The binder covers a surface built mostly from β-strands and lined with small side chains, chiefly alanine, serine and threonine, with one prominent phenylalanine. This surface belongs to an MmpS family transport accessory protein from Streptomyces, and the sequence may represent just one domain.

Target: MRYEVTGTAESVSIAYSTWQDGDQSTSQVTARSLPWTKEVTAKGFMKGATLGVTLGESGGEVACSVIVDDQPPRRATASGAFATATCSGS

Starting minibinder: DNEEIKILKLIVDGEPVTVIIKIGPGGADLIIIAPEYIMRTHVEGPDPAKELRENLRNDYQFLKQNLKNFPKSDQKILRKNIKYYKAILQQ

Predicted structure:
């Protein structure tokens, strides 16, 4: 599966689901350029996949996408300072 | 298709907050007008009203679960956002 964050912002805080030996965990990164993408290997059911992105004080606009195989992507958009967009794989 | 607009005027932690919910053929919008900032969320899907509520629940859970991972300077404002989302979900 693949996570994508697109838009216009100086920096964003991103958290996304990962899997380790069947256990679901959350990884976090600050992205200072968009687009940002991450490919992860999902173990078990992909319905638990979550991608979240939060804008900083300077605001902007972001969109998140979760792409599972050949399925249409799940997408959400947020704009404004400290706004949050979340997408799930289910 | 018609576009539906719902306006909620809330008091959250003593602050006035206006919430505008727009449901239409292009999707759904949630606009939160707080004293210091305006936030917009947009979702699309076959049932935009359902997608918006599910997305709002996800936004709420995401912020609650990850609050401590954000810079401390941001955490105060993000706690307010958590309260806004909770109040809207209770409507």
């Amino acid at each position: 599966m693949r996570y994508e964050v697109t838009g216009t912002a100086e920096s964003v805080s991103i958290a996304y689901s990962t899997w380790q030996d069947g256990d679901q965990s959350t990884s976090q990164v600050t992205a200072r350029s968009l687009p940002w993408t991450k490919e992860v290997t999902a173990k078990g059911f992909m319905k638990g996949a979550t991608l979240g992105v939060t804008l900083g004080e300077s605001g902007g606009e972001v969109a998140c996408s979760v792409i599972v195989d050949d399925q249409p992507p799940r997408r959400a958009t947020a704009s404004g300072a400290f706004a949050t967009a979340t997408c799930s794989g289910s | 298709d018609n576009e539906e607009i719902k306006i909620l005027k809330l008091i959250v932690d003593g602050e006035p907050v206006t919430v505008i919910i727009k449901i239409g053929p292009g999707g759904a919008d949630l606009i939160i007008i707080a004293p210091e900032y305006i936030m917009r969320t947009h979702v699309e899907g076959p049932d935009p009203a359902k997608e918006l509520r599910e997305n709002l629940r996800n936004d709420y859970q995401f912020l609650k679960q990850n609050l401590k991972n954000f810079p401390k300077s941001d955490q105060k404002i993000l706690r307010k956002n958590i309260k806004y989302y909770k109040a809207i979900l209770q409507q």

The binder's strand 4 pairs with the target backbone at Thr77 and Ser79, its helix 1 crosses target Ala15, Thr84 and Thr86, and its helix 2 rests against target Phe82. All structures and outcomes are computed, so the rankings describe predicted interface quality with no experiment behind them. Each variant is made from, and compared with, the best design so far, called the reference.

## Variant 1

Problem: What is the effect of valine in place of Ile77, in the binder's helix 2?

Solution: The ranking is essentially unchanged, and the reference stays. Valine, one carbon smaller, still meets target Phe82. Binder Asn69 loses a backbone hydrogen bond to target Gln28 at no evident cost.

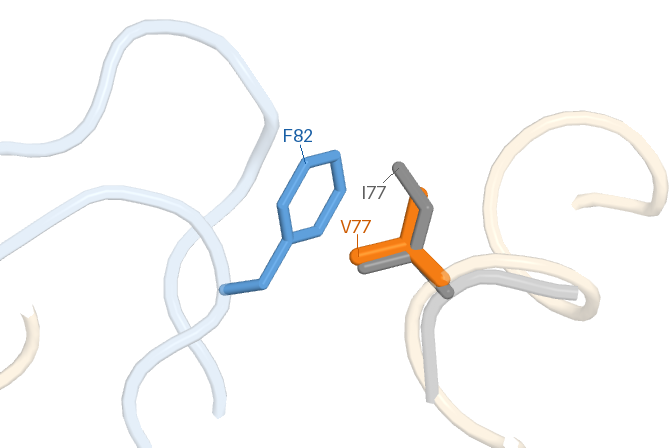
Valine (orange) in place of binder Ile77 (gray), beside target Phe82 (blue). These views use one predicted model apiece and draw its polar contacts as dashes; the description keeps to bonds found in a majority of the models.

## Variant 2

Problem: How does the binder fare with isoleucine in place of Met39 (strand 4), threonine in place of Asp59 and arginine in place of Tyr60 (both helix 1)?

Solution: It ranks better and becomes the reference. Thr59 gives up aspartate's hydrogen bond to the backbone of target Thr86, but still bonds to that residue and now packs against it and target Thr84. Its methyl group plausibly suits these partly nonpolar neighbours. Ile39 keeps methionine's contact with target Ala83, and position 60 has no lasting contact either way. Binder Leu63 gains contact with target Thr84, while binder Asn69 loses its backbone bond to target Gln28. No single replacement can take the credit.

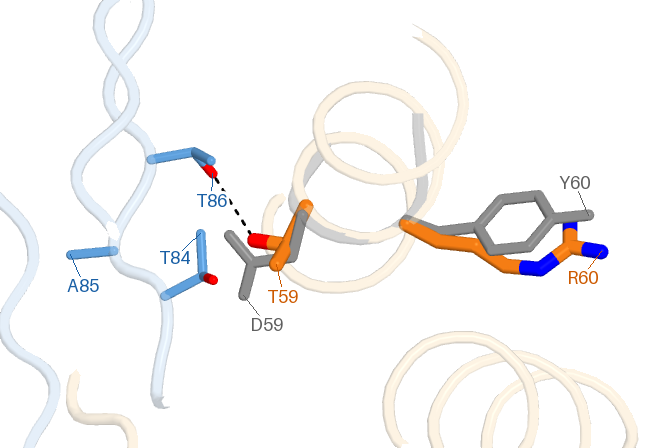
Threonine in place of binder Asp59 and arginine in place of Tyr60, with target Thr84, Ala85 and Thr86.

## Variant 3

Problem: What follows when binder helix 1 carries threonine in place of Asn55 and tyrosine in place of Asn66?

Solution: The variant comes out far behind in the prediction. Asn66 only grazes target Ala15 and Thr26, whereas tyrosine packs and hydrogen-bonds with Thr26. Asn55 bonds to the backbone of target Thr86, whereas Thr55 bonds to that residue through its own backbone. These contacts do not readily explain so large a drop.

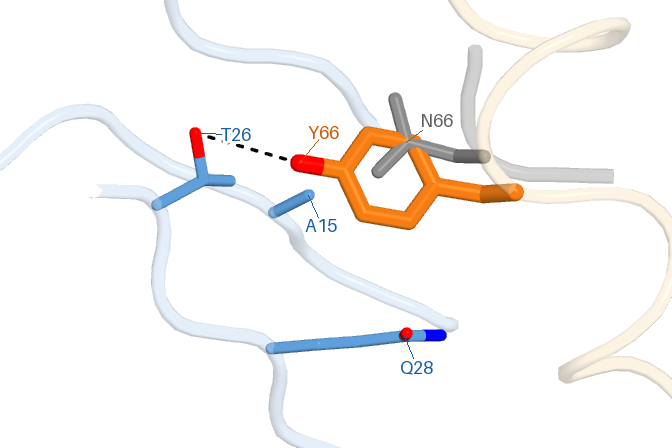
Tyrosine in place of binder Asn66, with target Ala15, Thr26 and Gln28.

## Variant 4

Problem: The binder takes asparagine in place of Arg40 and tyrosine in place of His42 (strand 4), plus asparagine in place of Phe62 (helix 1). How does it rank?

Solution: It ranks far worse. The binder shifts, and its backbone pairing with target Ser79 and Thr77 disappears. Phe62 covers target Ala15, Gly52, Thr84 and Thr86, but asparagine merely brushes the first two. Binder Ile39 and Thr59 also stop packing against target Ala83 and Thr86, respectively. Losing the ring and losing the pairing may both contribute.

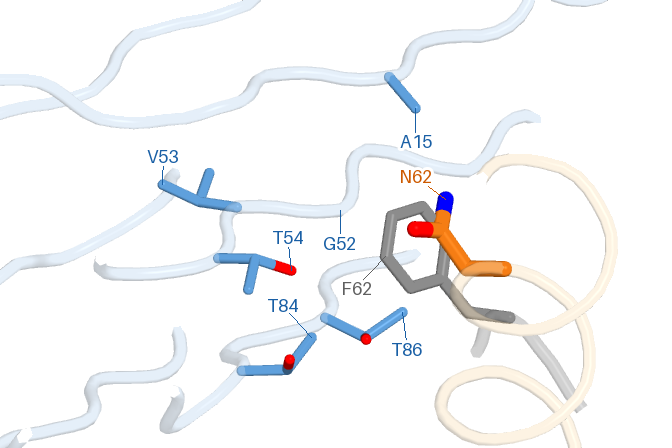
Asparagine in place of binder Phe62, with target Ala15, Gly52, Thr84 and Thr86.

## Variant 5

Problem: What does serine in place of Thr59 do in binder helix 1?

Solution: The predicted effect is strongly negative. Serine keeps the hydrogen bond to target Thr86 but loses the packing against target Thr84 and Thr86. Since the side chains differ only by a methyl group, that small nonpolar contact appears to matter greatly.

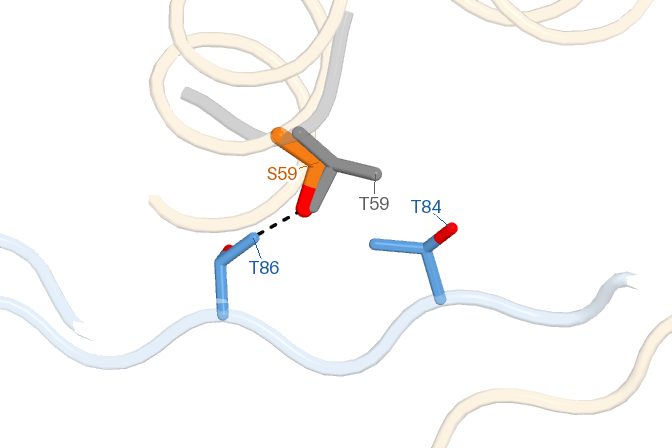
Serine in place of binder Thr59, with target Thr84 and Thr86.

## Variant 6

Problem: How does valine in place of binder Ile77, in helix 2, fare on the current reference?

Solution: It ranks about level and is not kept. Both side chains lie against target Phe82, so isoleucine's extra carbon seems dispensable.

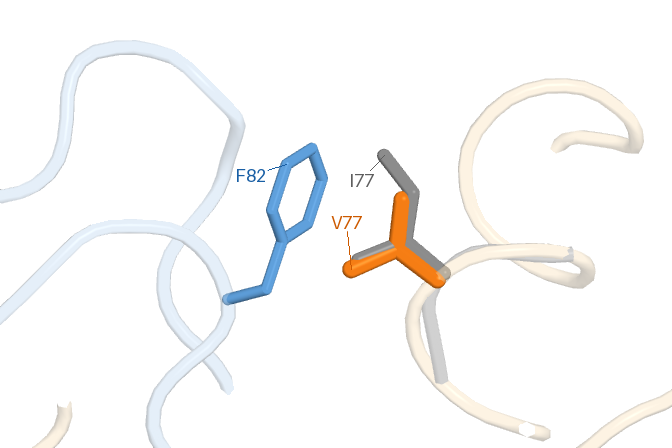
Valine in place of binder Ile77, next to target Phe82.

## Variant 7

Problem: What happens with methionine in place of Leu63, in binder helix 1?

Solution: The variant ranks worse. Both residues contact target Thr84, and binder Leu78 even gains contact with target Phe82. Branched leucine may fit more snugly than flexible methionine, though the contacts do not show this.

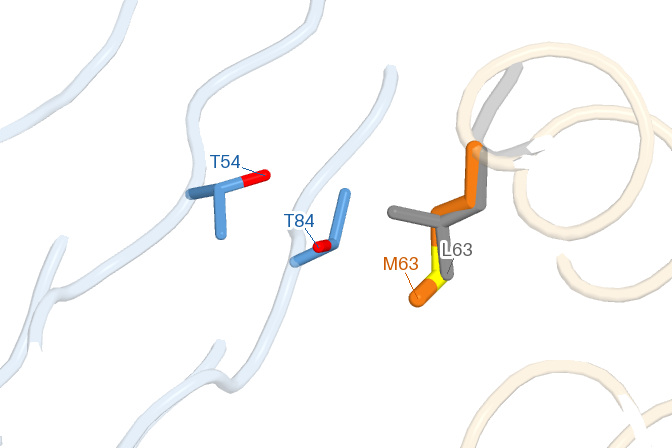
Methionine in place of binder Leu63, with target Thr54 and Thr84.

## Variant 8

Problem: Where does the binder stand with alanine in place of Ile39 and lysine in place of His42 (strand 4), plus alanine in place of Asp74 (helix 2)?

Solution: It comes out behind in the prediction. Lys42 preserves the backbone bond to target Thr77, and Ala74 still meets target Phe82. Ala39, however, barely reaches target Ala83, where isoleucine sits closely. Lost bulk there is a plausible cause, though it is not isolated.

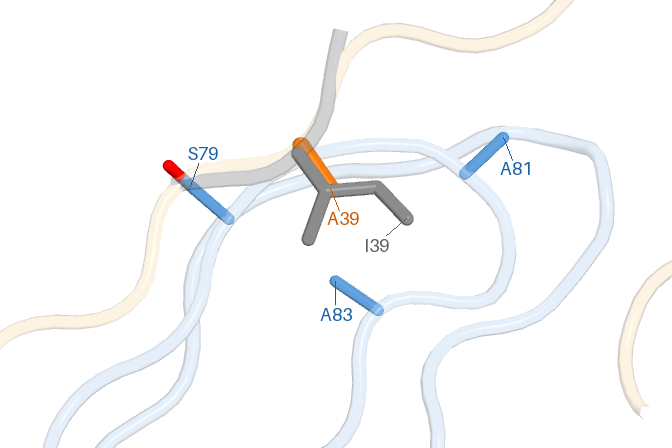
Alanine in place of binder Ile39, with target Ser79, Ala81 and Ala83.

## Variant 9

Problem: What comes of arginine in place of Tyr37, on binder strand 4?

Solution: The predicted effect is positive, making this the new reference. Each side chain only skims target Ala81, so the contacts leave the gain unexplained.

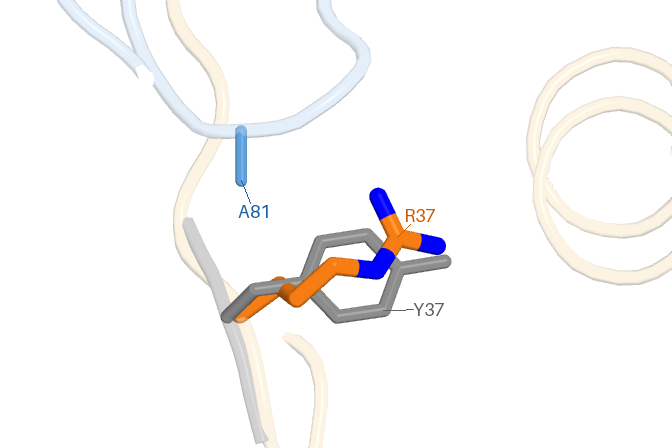
Arginine in place of binder Tyr37, near target Ala81.

## Variant 10

Problem: How does the binder rank with serine in place of Asp1 (a loop) and glutamine in place of Asn66 (helix 1)?

Solution: It ranks better, and both replacements carry forward. Glutamine, longer by one methylene, settles against target Ala15, which asparagine hardly reaches. Position 1 makes no stable contact before or after. The added reach is therefore the likelier explanation, but the two replacements are not separated.

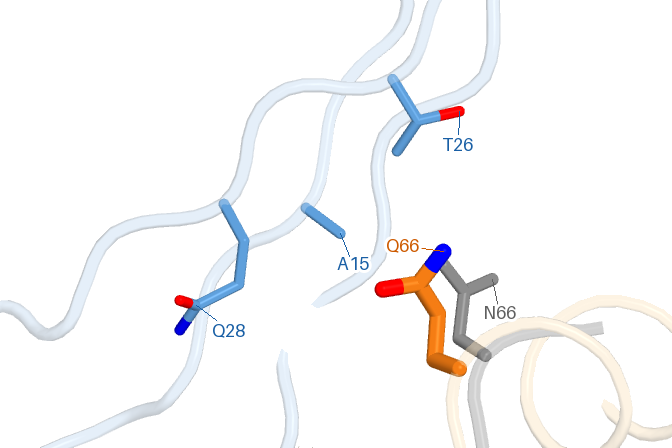
Glutamine in place of binder Asn66, with target Ala15, Thr26 and Gln28.

## Variant 11

Problem: What is the outcome of tyrosine in place of Phe62, in binder helix 1?

Solution: The predicted effect is about neutral, so phenylalanine stays. The ring still covers target Ala15, Gly52, Thr84 and Thr86, and tyrosine adds hydrogen bonds to the backbone of the first two. These may only repay the cost of removing its hydroxyl from water.

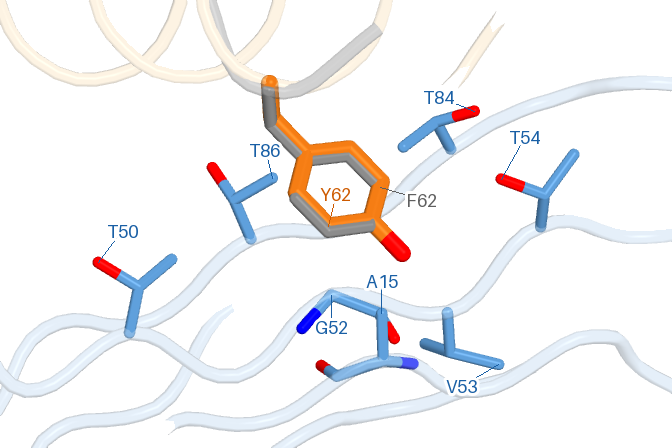
Tyrosine in place of binder Phe62, with target Ala15, Gly52, Thr84 and Thr86.

## Variant 12

Problem: The binder receives aspartate in place of Glu44 (a loop), alanine in place of Glu51 and arginine in place of Leu63 (both helix 1). What results?

Solution: It ranks worse. Arg63 trades leucine's packing against target Thr84 for hydrogen bonds to target Thr54 and Thr84. Position 44 still grazes target Arg75, position 51 loses its faint contact with target Arg74, and binder Ile39 leaves target Gly80. A long, charged side chain may suit position 63 poorly, but the other replacements could contribute.

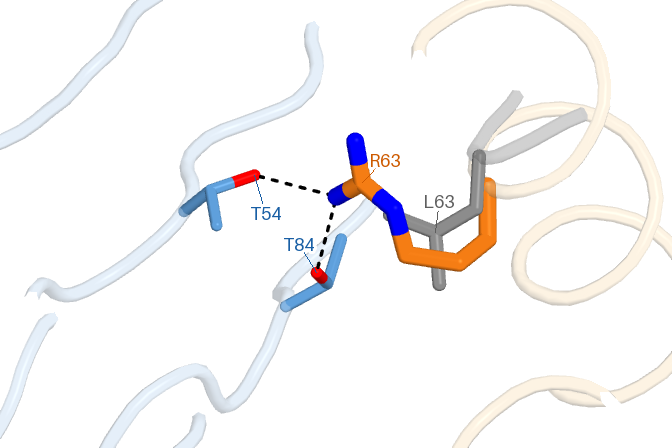
Arginine in place of binder Leu63, with target Thr54 and Thr84.

## Variant 13

Problem: What if binder strand 4 has asparagine in place of Ile39 and phenylalanine in place of Val43?

Solution: The variant comes out behind in the prediction. Asn39 keeps contact with target Ala83 and bonds to the backbone of target Ala81, but loses target Gly80. Phe43 rests on target Ala76, which valine only brushes. Binder Thr41 gains packing with target Ala78, and binder Glu44 a backbone bond with target Arg75. Losing isoleucine's nonpolar cover may outweigh these additions.

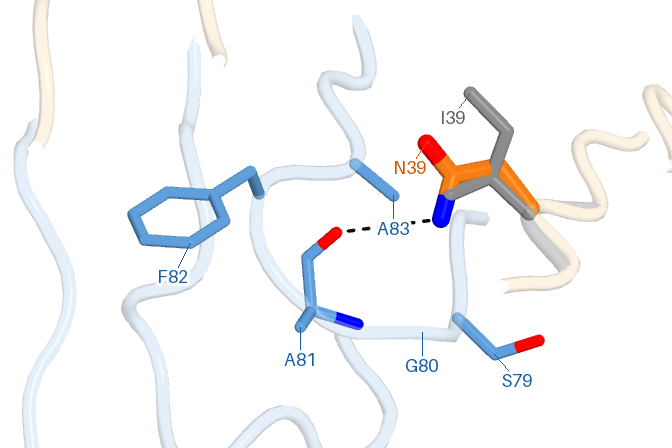
Asparagine in place of binder Ile39, with target Gly80, Ala81 and Ala83.

## Variant 14

Problem: How does the binder respond to isoleucine in place of Arg37 (strand 4), leucine in place of Asn81 and serine in place of Tyr85 (both helix 2)?

Solution: The predicted effect is negative. Leu81 lies against target Phe82, but its side chain cannot form asparagine's hydrogen bond to that residue's backbone. Positions 37 and 85 lose light contacts with target Ala81 and Thr84, while binder Asn55 gains a bond to target Thr86. Both the lost backbone bond and the removal of the previously favored Arg37 could matter.

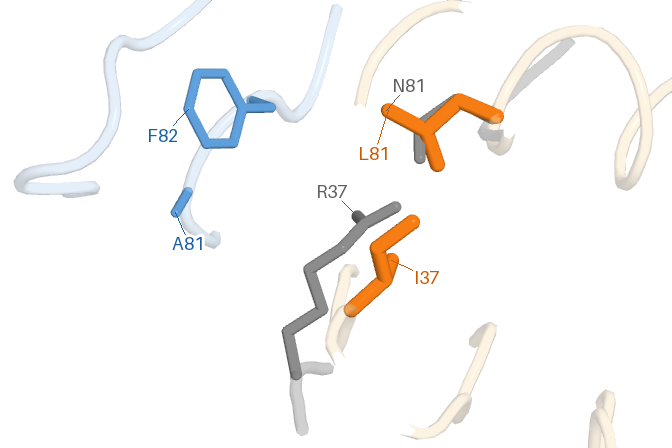
Leucine in place of binder Asn81 and isoleucine in place of Arg37, with target Ala81 and Phe82.

## Variant 15

Problem: Binder helix 1 gets histidine in place of Glu51, serine in place of Thr59 and isoleucine in place of Gln66. How does it compare?

Solution: It ranks far worse. Ser59 again keeps its hydrogen bond but stops packing against target Thr84 and Thr86. Ile66 loosens the contact with target Ala15, His51 no longer grazes target Arg74, and binder Ile39 loses target Gly80. New hydrogen bonds from binder Arg37 and Asn55 to target Ala81 and Thr86 do not compensate. Judging from variant 5, serine alone could explain the drop.

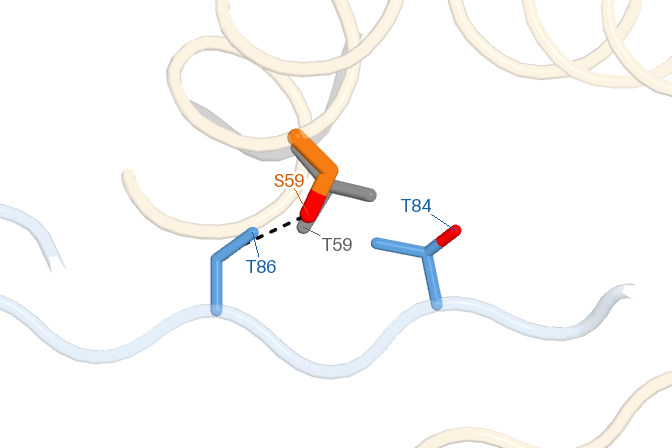
Serine in place of binder Thr59, beside target Thr84 and Thr86.

## Variant 16

Problem: What happens to the binder with alanine in place of Arg37 and isoleucine in place of Thr41 (strand 4), plus phenylalanine in place of Asp74 (helix 2)?

Solution: It comes out roughly even, and the reference stands. Phe74 keeps contact with target Phe82 and adds target Gly56, while position 41 still touches the target only lightly. Ala37 no longer skims target Ala81, and binder Ile39 and Gln66 lose their packing with target Gly80 and Ala15. Gains and losses may cancel.

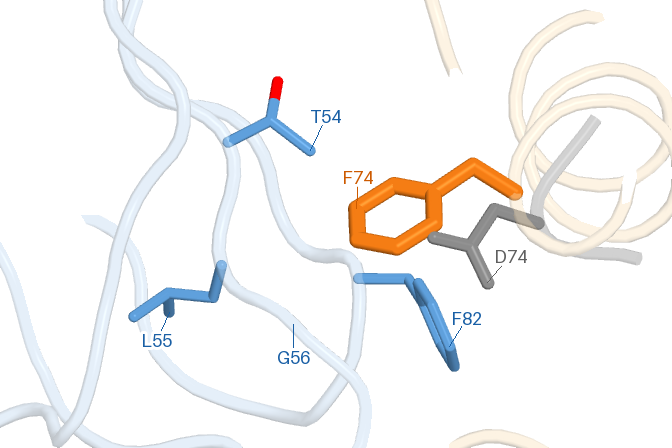
Phenylalanine in place of binder Asp74, with target Gly56 and Phe82.

## Variant 17

Problem: How does the binder fare with aspartate in place of Ile39 (strand 4), tryptophan in place of Phe70 (a loop) and serine in place of Asn81 (helix 2)?

Solution: The prediction puts it behind. Trp70 retains contact with target Ser13 and Thr54 and adds target Phe82. However, Asp39 loses the close fit against target Gly80 and Ala83, and the shorter Ser81 loses the bond to the backbone of target Phe82. Either loss could outweigh the larger ring.

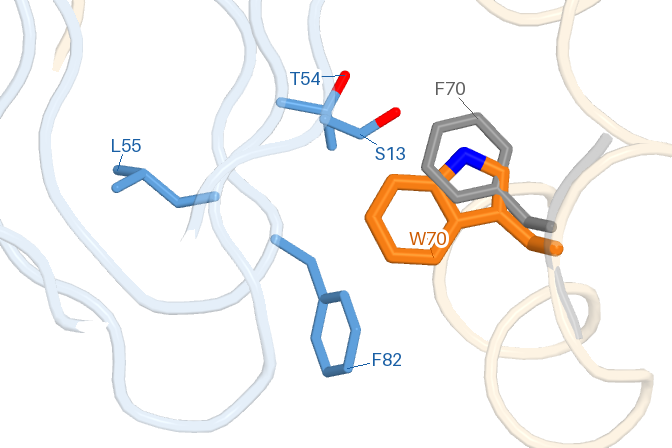
Tryptophan in place of binder Phe70, with target Ser13, Thr54 and Phe82.

## What this target wants

The best design is variant 10, which ranks far better than the start and carries the replacements Ser1, Arg37, Ile39, Thr59, Arg60 and Gln66. Its interface is predicted with confidence.

Final sequence: SNEEIKILKLIVDGEPVTVIIKIGPGGADLIIIAPERIIRTHVEGPDPAKELRENLRNTRQFLKQQLKNFPKSDQKILRKNIKYYKAILQQ

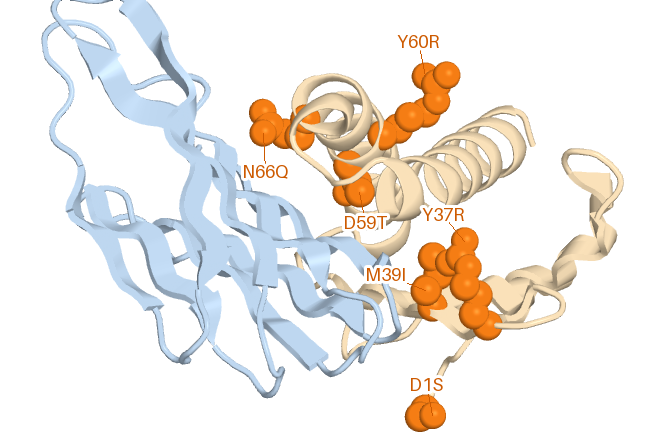
The final complex, with the target pale blue, the binder pale orange and side chains that differ from the start as orange spheres.

The predictions favor close packing over the target's small side chains. On binder helix 1, the clearest preference is threonine at 59, which offers both a hydrogen bond and a methyl group to the patch at target Thr84 and Thr86. They also favor an aromatic ring at 62, leucine at 63 and, less certainly, glutamine at 66, with Asn55 bonding to the target backbone.

On binder strand 4, the favored designs keep backbone pairing at 40 and 42, a sizeable nonpolar residue at 39 and, for unclear reasons, arginine at 37. Binder Phe70 covers target Ser13 and Thr54. Around target Phe82, binder position 77 accepts isoleucine or valine, 74 keeps contact with varied side chains, and asparagine at 81 supplies a hydrogen bond.

The predictions argue against serine at binder position 59 and methionine at 63. Combined replacements suggest also avoiding small or polar residues at 39, loss of the ring at 62, arginine at 63 and loss of the bond at 81. Extra hydrogen bonds alone do not reliably improve the ranking, especially when they come at the expense of existing packing.